A tryptophan on a helix of the target, a DUF6455 domain-containing protein from Rhodobacterales, was the most distinctive residue of the binding site. A tyrosine sat beside it, with aliphatic, polar and charged side chains across the surrounding surface. The designs were a ranked series of variants of an 87-residue helical minibinder. All structures and binding changes here were predicted by computation, not observed in experiments.

Target sequence: MSDLDMPTQPNLVLGPENDHYWLVQRMAKATGIDLVRAANTDILTQQDWAGIVTHCRGCTWSDGCGRWLDQPDDAQRDLPKPCINRKRLAEIKAELEEL

Starting design: MSLEEIKELAKEVLRELKRRRDEEKLREILRYVKMNGFRNAADDFIRKFMESPENDEDFIDDMATMLVLAAKDAKELAEVLKRIKNQ

Co-folded model of the target and the binder:
Amino acid sequence: MSDLDMPTQPNLVLGPENDHYWLVQRMAKATGIDLVRAANTDILTQQDWAGIVTHCRGCTWSDGCGRWLDQPDDAQRDLPKPCINRKRLAEIKAELEEL
Amino acid sequence: MSLEEIKELAKEVLRELKRRRDEEKLREILRYVKMNGFRNAADDFIRKFMESPENDEDFIDDMATMLVLAAKDAKELAEVLKRIKNQ
């Protein structure tokens, strides 16, 4: 649990994890990626999920991501190039389409 | 239960807890989820949930997805959801 983090690892950032969980989930939904189905079919493991969220926390485009996500749209959008998780999310989407 | 079935159960339970404004039971569910800094994160989650419109199905869907993806143990999450549904 996070309360066991040692002082010897001061770089374990506890920043806005909740924001990045939401950002990744909103990104997947906006781009047509069913994360729960990916998890249920083992395309997305819990380790993969944790890694995606961790990468998102390191993203320098998070304000832009929020504005991109807030845009109204009538259709599923392509993954935005600035998304730090673009490659992994695209891979998950492709694997889901092969089901 | 598949994770997809657990998500649908979570949505059903979340709709009811929101209708009843039952923060205590929502907090109980969140104990079964991996949240860094749990106390602050749970408070923020509950506040956002209770402030959102009652008929915001997209928000309910998003919250249910988060519960499933962050669950410490999917079977335990399913059991707490079933228990709360019956209360």
């Amino acid at each position: 649990m996070s309360d066991l983090d040692m002082p010897t690892q001061p770089n374990l950032v506890l920043g806005p994890e909740n924001d990045h969980y939401w950002l990744v989930q909103r990104m997947a939904k906006a781009t047509g990626i069913d994360l729960v189905r990916a998890a249920n079919t083992d395309i997305l493991t819990q380790q993969d999920w944790a890694g995606i969220v961790t990468h998102c926390r390191g993203c320098t485009w998070s304000d832009g991501c929020g504005r991109w996500l807030d845009q109204p749209d009538d259709a599923q959008r392509d993954l935005p190039k600035p998304c730090i998780n673009r490659k992994r999310l695209a891979e998950i989407k492709a694997e889901l389409e092969e089901l | 239960m598949s994770l997809e079935e657990i998500k649908e159960l979570a949505k059903e339970v979340l709709r009811e807890l929101k209708r009843r404004r039952d923060e205590e039971k929502l907090r109980e569910i969140l104990r079964y989820v991996k949240m860094n800094g749990f106390r602050n994160a749970a408070d923020d989650f509950i506040r956002k949930f209770m402030e959102s419109p009652e008929n915001d199905e997209d928000f309910i869907d998003d919250m249910a997805t988060m519960l499933v993806l962050a669950a410490k143990d999917a079977k335990e999450l399913a059991e707490v959801l079933k228990r709360i549904k019956n209360q």

## Trial 1: T65→W

T65, in the binder's fifth helix, rested against target Q25 and V36. Changing it to tryptophan was expected to hurt binding greatly. The variant could not be placed reliably on the target, probably because the bulky indole did not fit where a small threonine had.

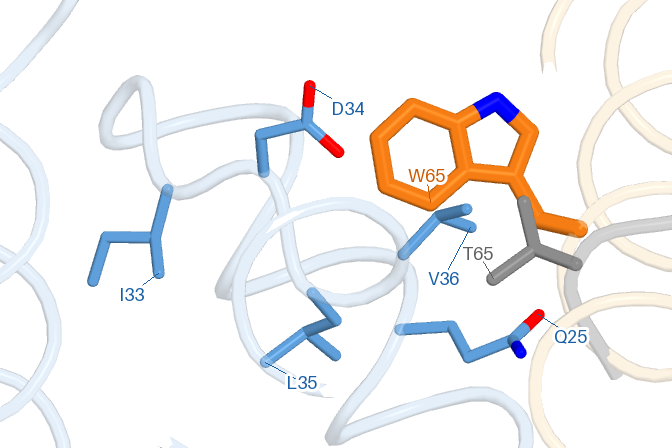
T65→W near target Q25, L35 and V36, with the old side chain in gray, the new one in orange and target residues in blue. Only one of the repeated predictions is pictured each time, with dashes for its possible hydrogen bonds; only those that persist from model to model count as bonds in the text.

## Trial 2: K7→D

In the binder's first helix, K7 lay against target V36. With aspartate there, predicted binding was sharply reduced, and no dependable pose emerged. Lysine's long carbon chain can cover a valine, whereas aspartate probably fell short and may have been repelled by nearby target D34.

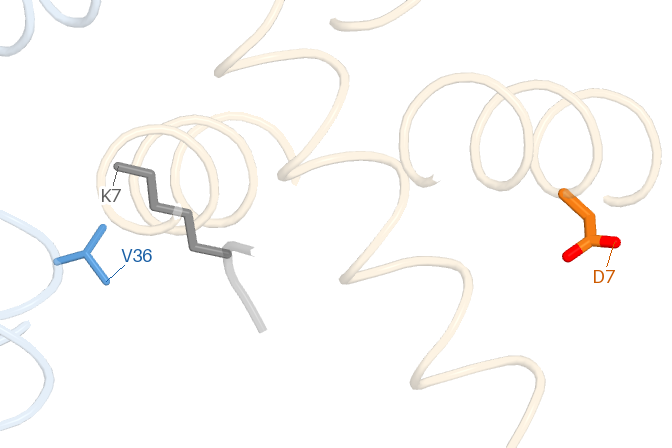
K7→D beside target V36, with the variant superimposed on the earlier design's pose.

## Trial 3: L69→H

Binder L69, in the fifth helix, nestled against target L35 and W49. The histidine variant was a much poorer predicted binder. H69 kept both contacts, reached target V36 and L44, and hydrogen-bonded to the backbone of L35. These additions apparently could not repay the cost of burying a polar ring among nonpolar side chains.

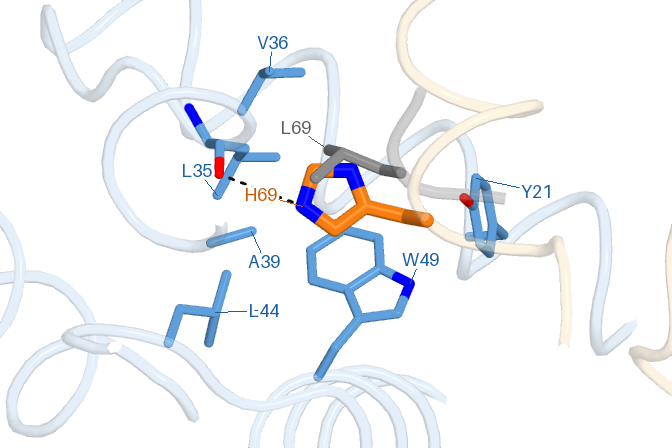
L69→H among target L35, V36, L44 and W49.

## Trial 4: L3→A

Near the binder's N-terminus, L3 touched target A39 and N40 and shared a backbone hydrogen bond with N40. Trimming it to alanine was expected to hurt. A3 kept the N40 contacts but lost A39. The binder also shifted, gaining contacts with target Q46 while its E4 left target R37. A methyl group was probably too small to cover this patch.

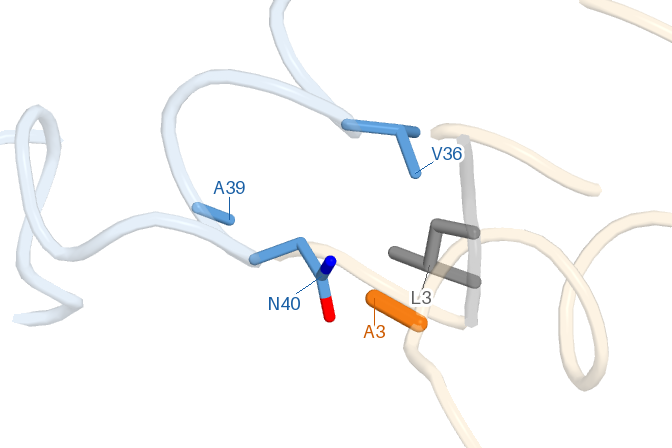
L3→A beside target V36, A39 and N40.

## Trial 5: L3→W

The same binder leucine, lying over target A39 and N40, became tryptophan. Predicted binding was essentially unchanged, and the starting design remained the running best. W3 reproduced the leucine's contacts, suggesting that this position had room for extra bulk but gained nothing from it.

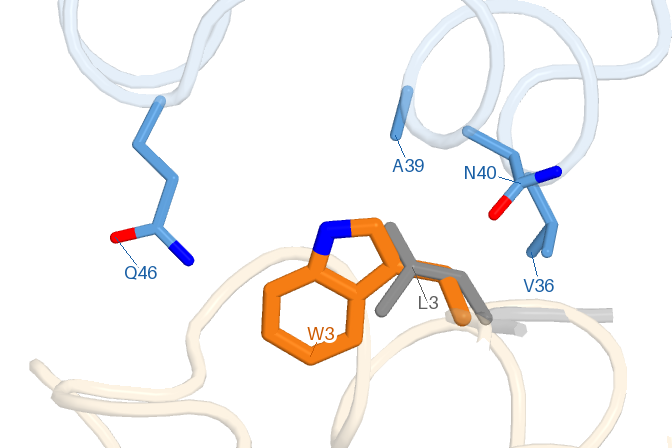
L3→W near target V36, A39, N40 and Q46.

## Trial 6: F59→A

F59, in the binder's fifth helix, had no consistent contact with the target. The alanine variant was a better predicted binder and became the running best. A59 made no lasting contact either, so direct interactions did not explain the gain. The pose shifted, and removing the ring may have let the binder settle differently.

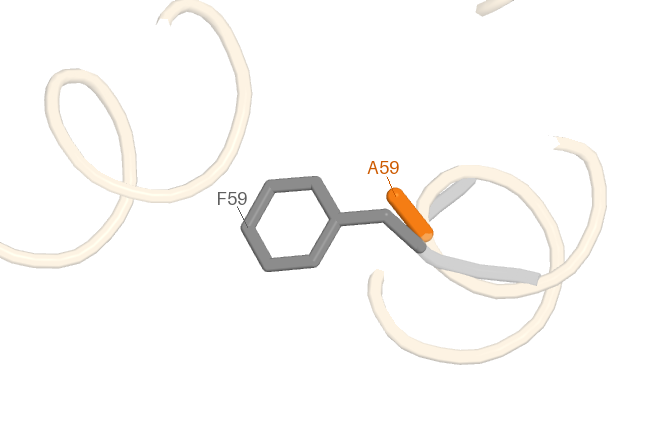
F59→A, with no target residue near enough to be drawn.

## Trial 7: A70→Q

At the end of the fifth helix, binder A70 only grazed target Y21 and Q46. Glutamine was expected to help, and the edit was carried forward with F59→A. In a shifted pose, Q70 lay against target Y21 and hydrogen-bonded to target W49. The longer side chain probably spanned a gap that alanine had left open.

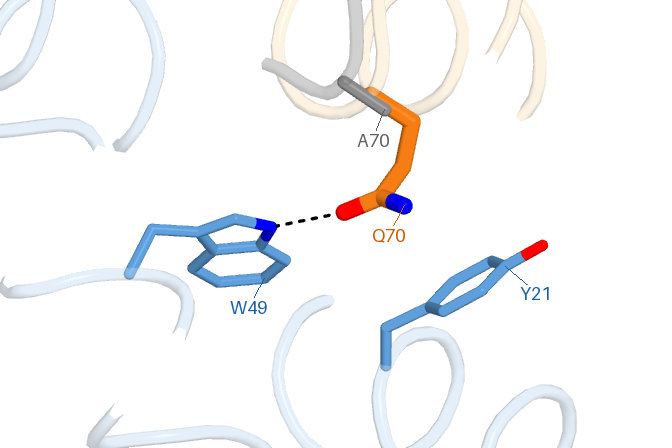
A70→Q beside target Y21 and W49.

## Trial 8: D62→Q

Binder D62, also in the fifth helix, formed a salt bridge with target K29 and a backbone hydrogen bond with target Q25. The glutamine variant was expected to be a weaker binder than the running best. Q62 kept the hydrogen bond and touched target W22, but the salt bridge was gone, which likely accounted for the decline.

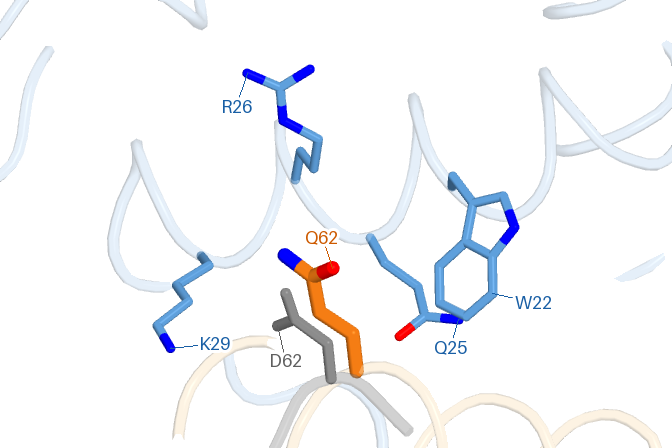
D62→Q among target W22, Q25, R26 and K29.

## Trial 9: M66→Q

One turn along, binder M66 leaned on target Y21 and W22 and shared a backbone hydrogen bond with Q25. Glutamine reduced predicted binding. Q66 touched all three residues and hydrogen-bonded to Q25 and the backbone of Y21, but the pose moved and binder Q70 lost its bond to target W49. A polar amide was probably a poorer partner for the aromatic pair than methionine's thioether.

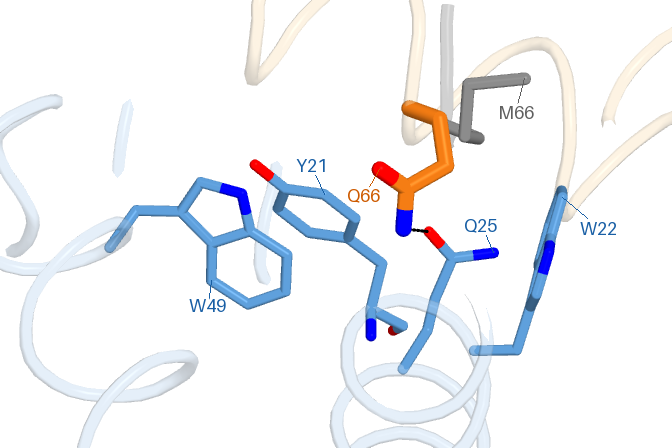
M66→Q near target Y21, W22, Q25 and W49.

## Trial 10: D62→I

Isoleucine replaced binder D62, the partner of target K29 and Q25. The result was a poorer predicted binder. I62 kept the backbone hydrogen bond and pressed against target W22 and Q25, but could not form the salt bridge. Binder D44 also came near the like-charged target D19. As with glutamine, added packing seemed no substitute for the negative charge.

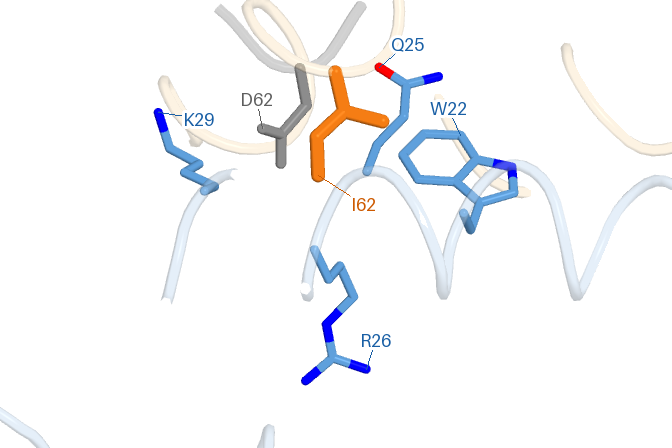
D62→I among target W22, Q25, R26 and K29.

## Trial 11: L69→E

In the running best, L69 still sat against target L35 and W49, with a backbone hydrogen bond to target Q46. Glutamate was expected to hurt severely. No trustworthy pose was found for this variant. Burying a charge is costly, and together with the histidine result this suggested a pocket that needed a nonpolar occupant.

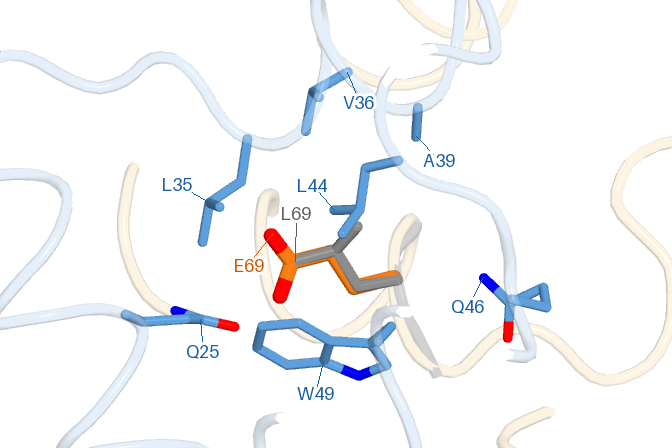
L69→E near target L35, Q46 and W49, with the variant superimposed on the earlier design's pose.

## Trial 12: N36→T

N36, in the binder's third helix, shared a backbone hydrogen bond with target N18. Threonine left predicted binding about the same and was not kept. T36 preserved that bond and added another to target E17. The new bond may simply have replaced one to water, for little net gain.

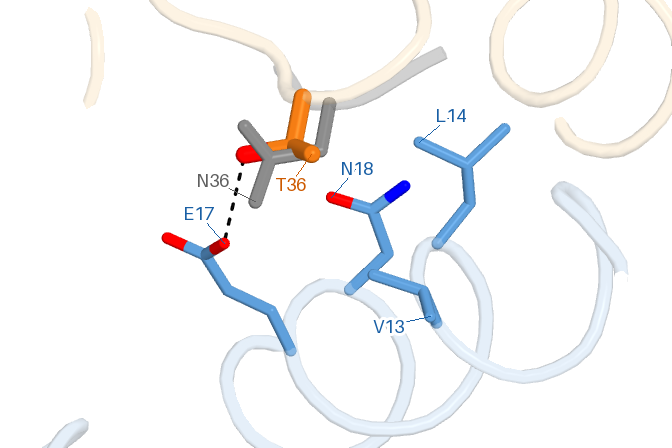
N36→T near target V13, L14, E17 and N18.

## Trial 13: M66→T

Binder M66, which covered target Y21 and W22, was shortened to threonine. This variant was expected to be a weaker binder. T66 hydrogen-bonded to target Q25 but reached neither ring, and the lost aromatic packing was the likely cause.

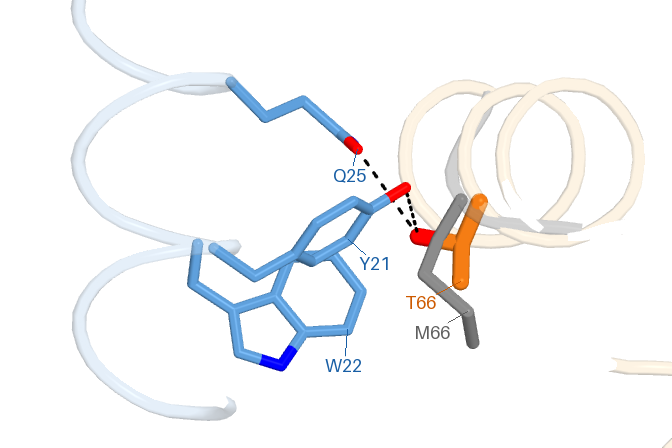
M66→T beside target Y21, W22 and Q25.

## Trial 14: F45→E

From the binder's fourth helix, F45 contacted target N18 and W22. With glutamate, predicted binding was improved, and the edit joined the running best. E45 stayed against W22 and hydrogen-bonded to both residues. Binder M35 gained contacts with target E17 and Y21, and binder G37 a backbone hydrogen bond with N18, although Q70 lost its bond to target W49. The carboxylate probably suited the amide and indole NH donors here, which a phenyl ring could not satisfy as well.

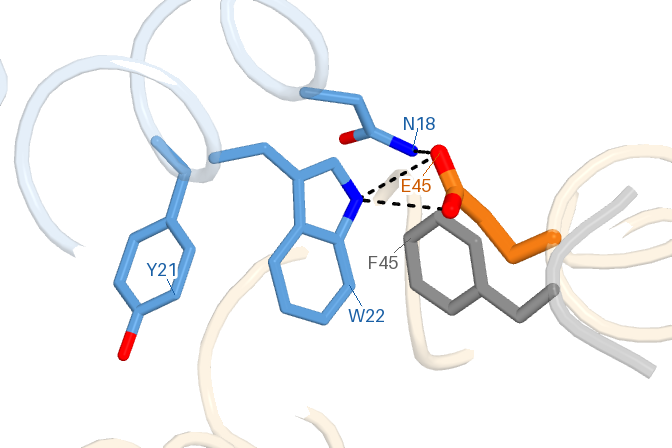
F45→E beside target N18, Y21 and W22.

## Trial 15: M66→F

Phenylalanine took the place of binder M66 against target Y21 and W22. Relative to the new running best, predicted binding was reduced. F66 kept methionine's contacts, binder M63 reached W22, and Q70 regained its bond to target W49. However, binder M35, G37 and F38 lost contacts with target E17, N18 and Y21, respectively. The rigid ring may have held that neighboring stretch away from the target.

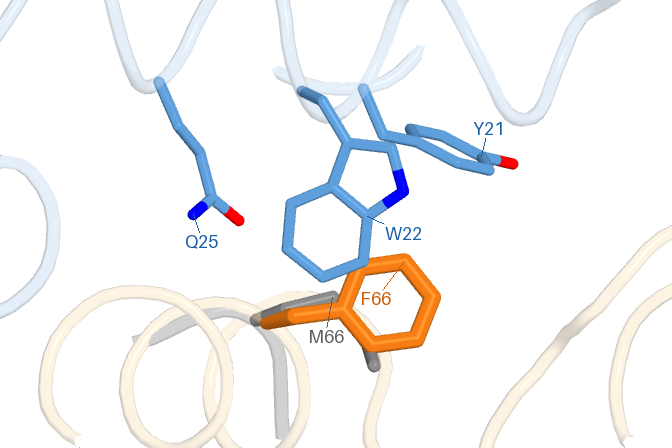
M66→F beside target Y21, W22 and Q25.

## Trial 16: F38→Q

Binder F38, in the third helix, fitted against target N18, Y21 and W22. The change to glutamine was expected to hurt. Q38 had no persistent target contact, and its neighbors M35 and G37 lost contacts too, though Q70 again bonded to target W49. A nonpolar side chain at this position probably anchored the surrounding segment.

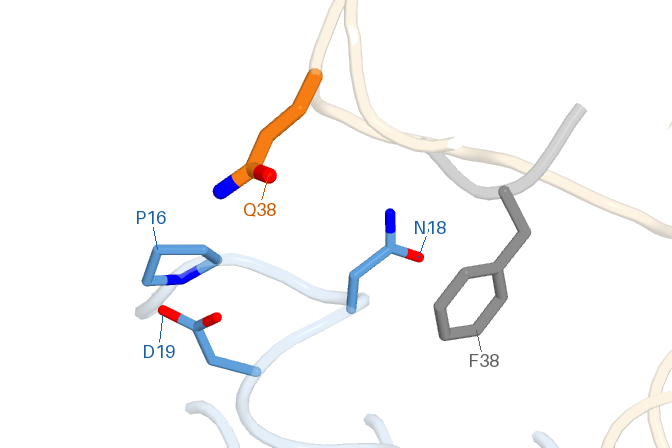
F38→Q near target P16, N18 and D19, with the old binder superimposed on the new pose.

## Trial 17: G37→S

The adjacent binder residue, G37, made a backbone hydrogen bond with target N18. The serine variant was neither a better nor a poorer predicted binder, so glycine stayed. S37 added hydrogen bonds to target E17 and N18, but as at position 36, competition with water may have canceled their benefit.

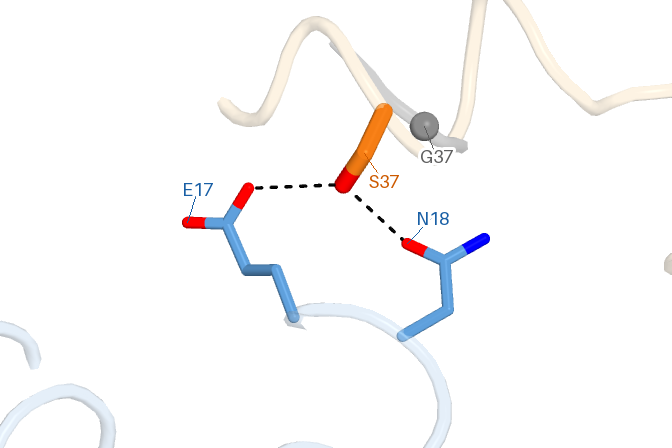
G37→S beside target E17 and N18.

## Trial 18: F38→M

Binder F38, in contact with target N18, Y21 and W22, was exchanged for methionine. Predicted binding was effectively unchanged, and the running best kept phenylalanine. M38 touched the same residues and added a backbone hydrogen bond with N18. Set beside the glutamine result, this suggested that nonpolar bulk mattered more here than an aromatic ring.

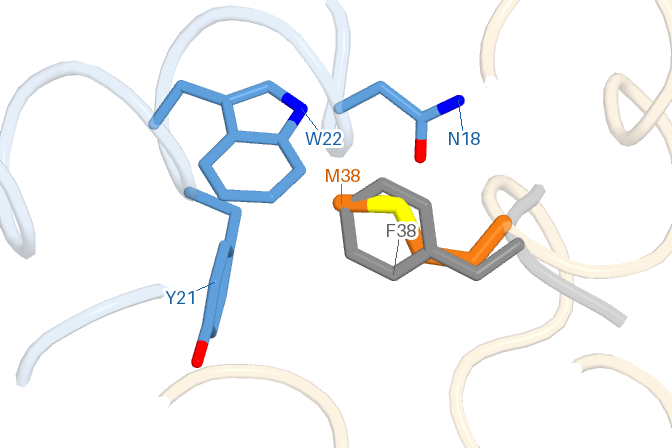
F38→M beside target N18, Y21 and W22.

## The overall best

The best design was that of trial 14, which combined F59→A, A70→Q and F45→E. It was expected to be a much stronger binder than the starting design, and its interface was predicted with confidence.

Final design: MSLEEIKELAKEVLRELKRRRDEEKLREILRYVKMNGFRNAADDEIRKFMESPENDEDAIDDMATMLVLQAKDAKELAEVLKRIKNQ

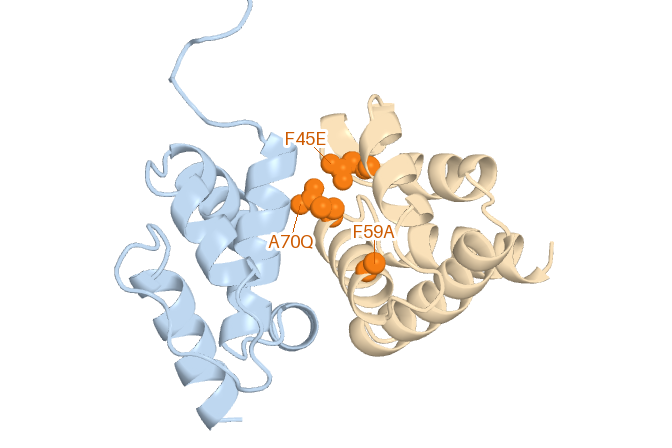
The whole final complex, with the target in pale blue, the binder in pale orange and the side chains that differ from the start as orange spheres.

## What the target wanted

The predictions favored a nonpolar center on the binder: leucine at 69 against target L35 and W49, flexible methionine at 66 against target Y21 and W22, and phenylalanine or methionine at 38 on the same aromatic pair. Around target V36, they preferred the small T65 and long K7 to the replacements tried. Binder position 3 did better with leucine or tryptophan than with alanine.

Polar side chains were favored where they had suitable target partners: D62, alongside binder D58 and D61, at target K29; E45 at target N18 and W22; and Q70 against target Y21. Alanine was preferred to phenylalanine at binder position 59, for reasons the contacts did not reveal.

The predictions argued against polar or charged residues in the nonpolar center, a bulky ring at 65 or 66, aspartate at 7, and loss of the charge at 62. Extra hydrogen bonds alone were a poor guide, since they left predicted binding unchanged at 36 and 37 and did not make up for replacing a well-fitted nonpolar side chain at 66 or 69.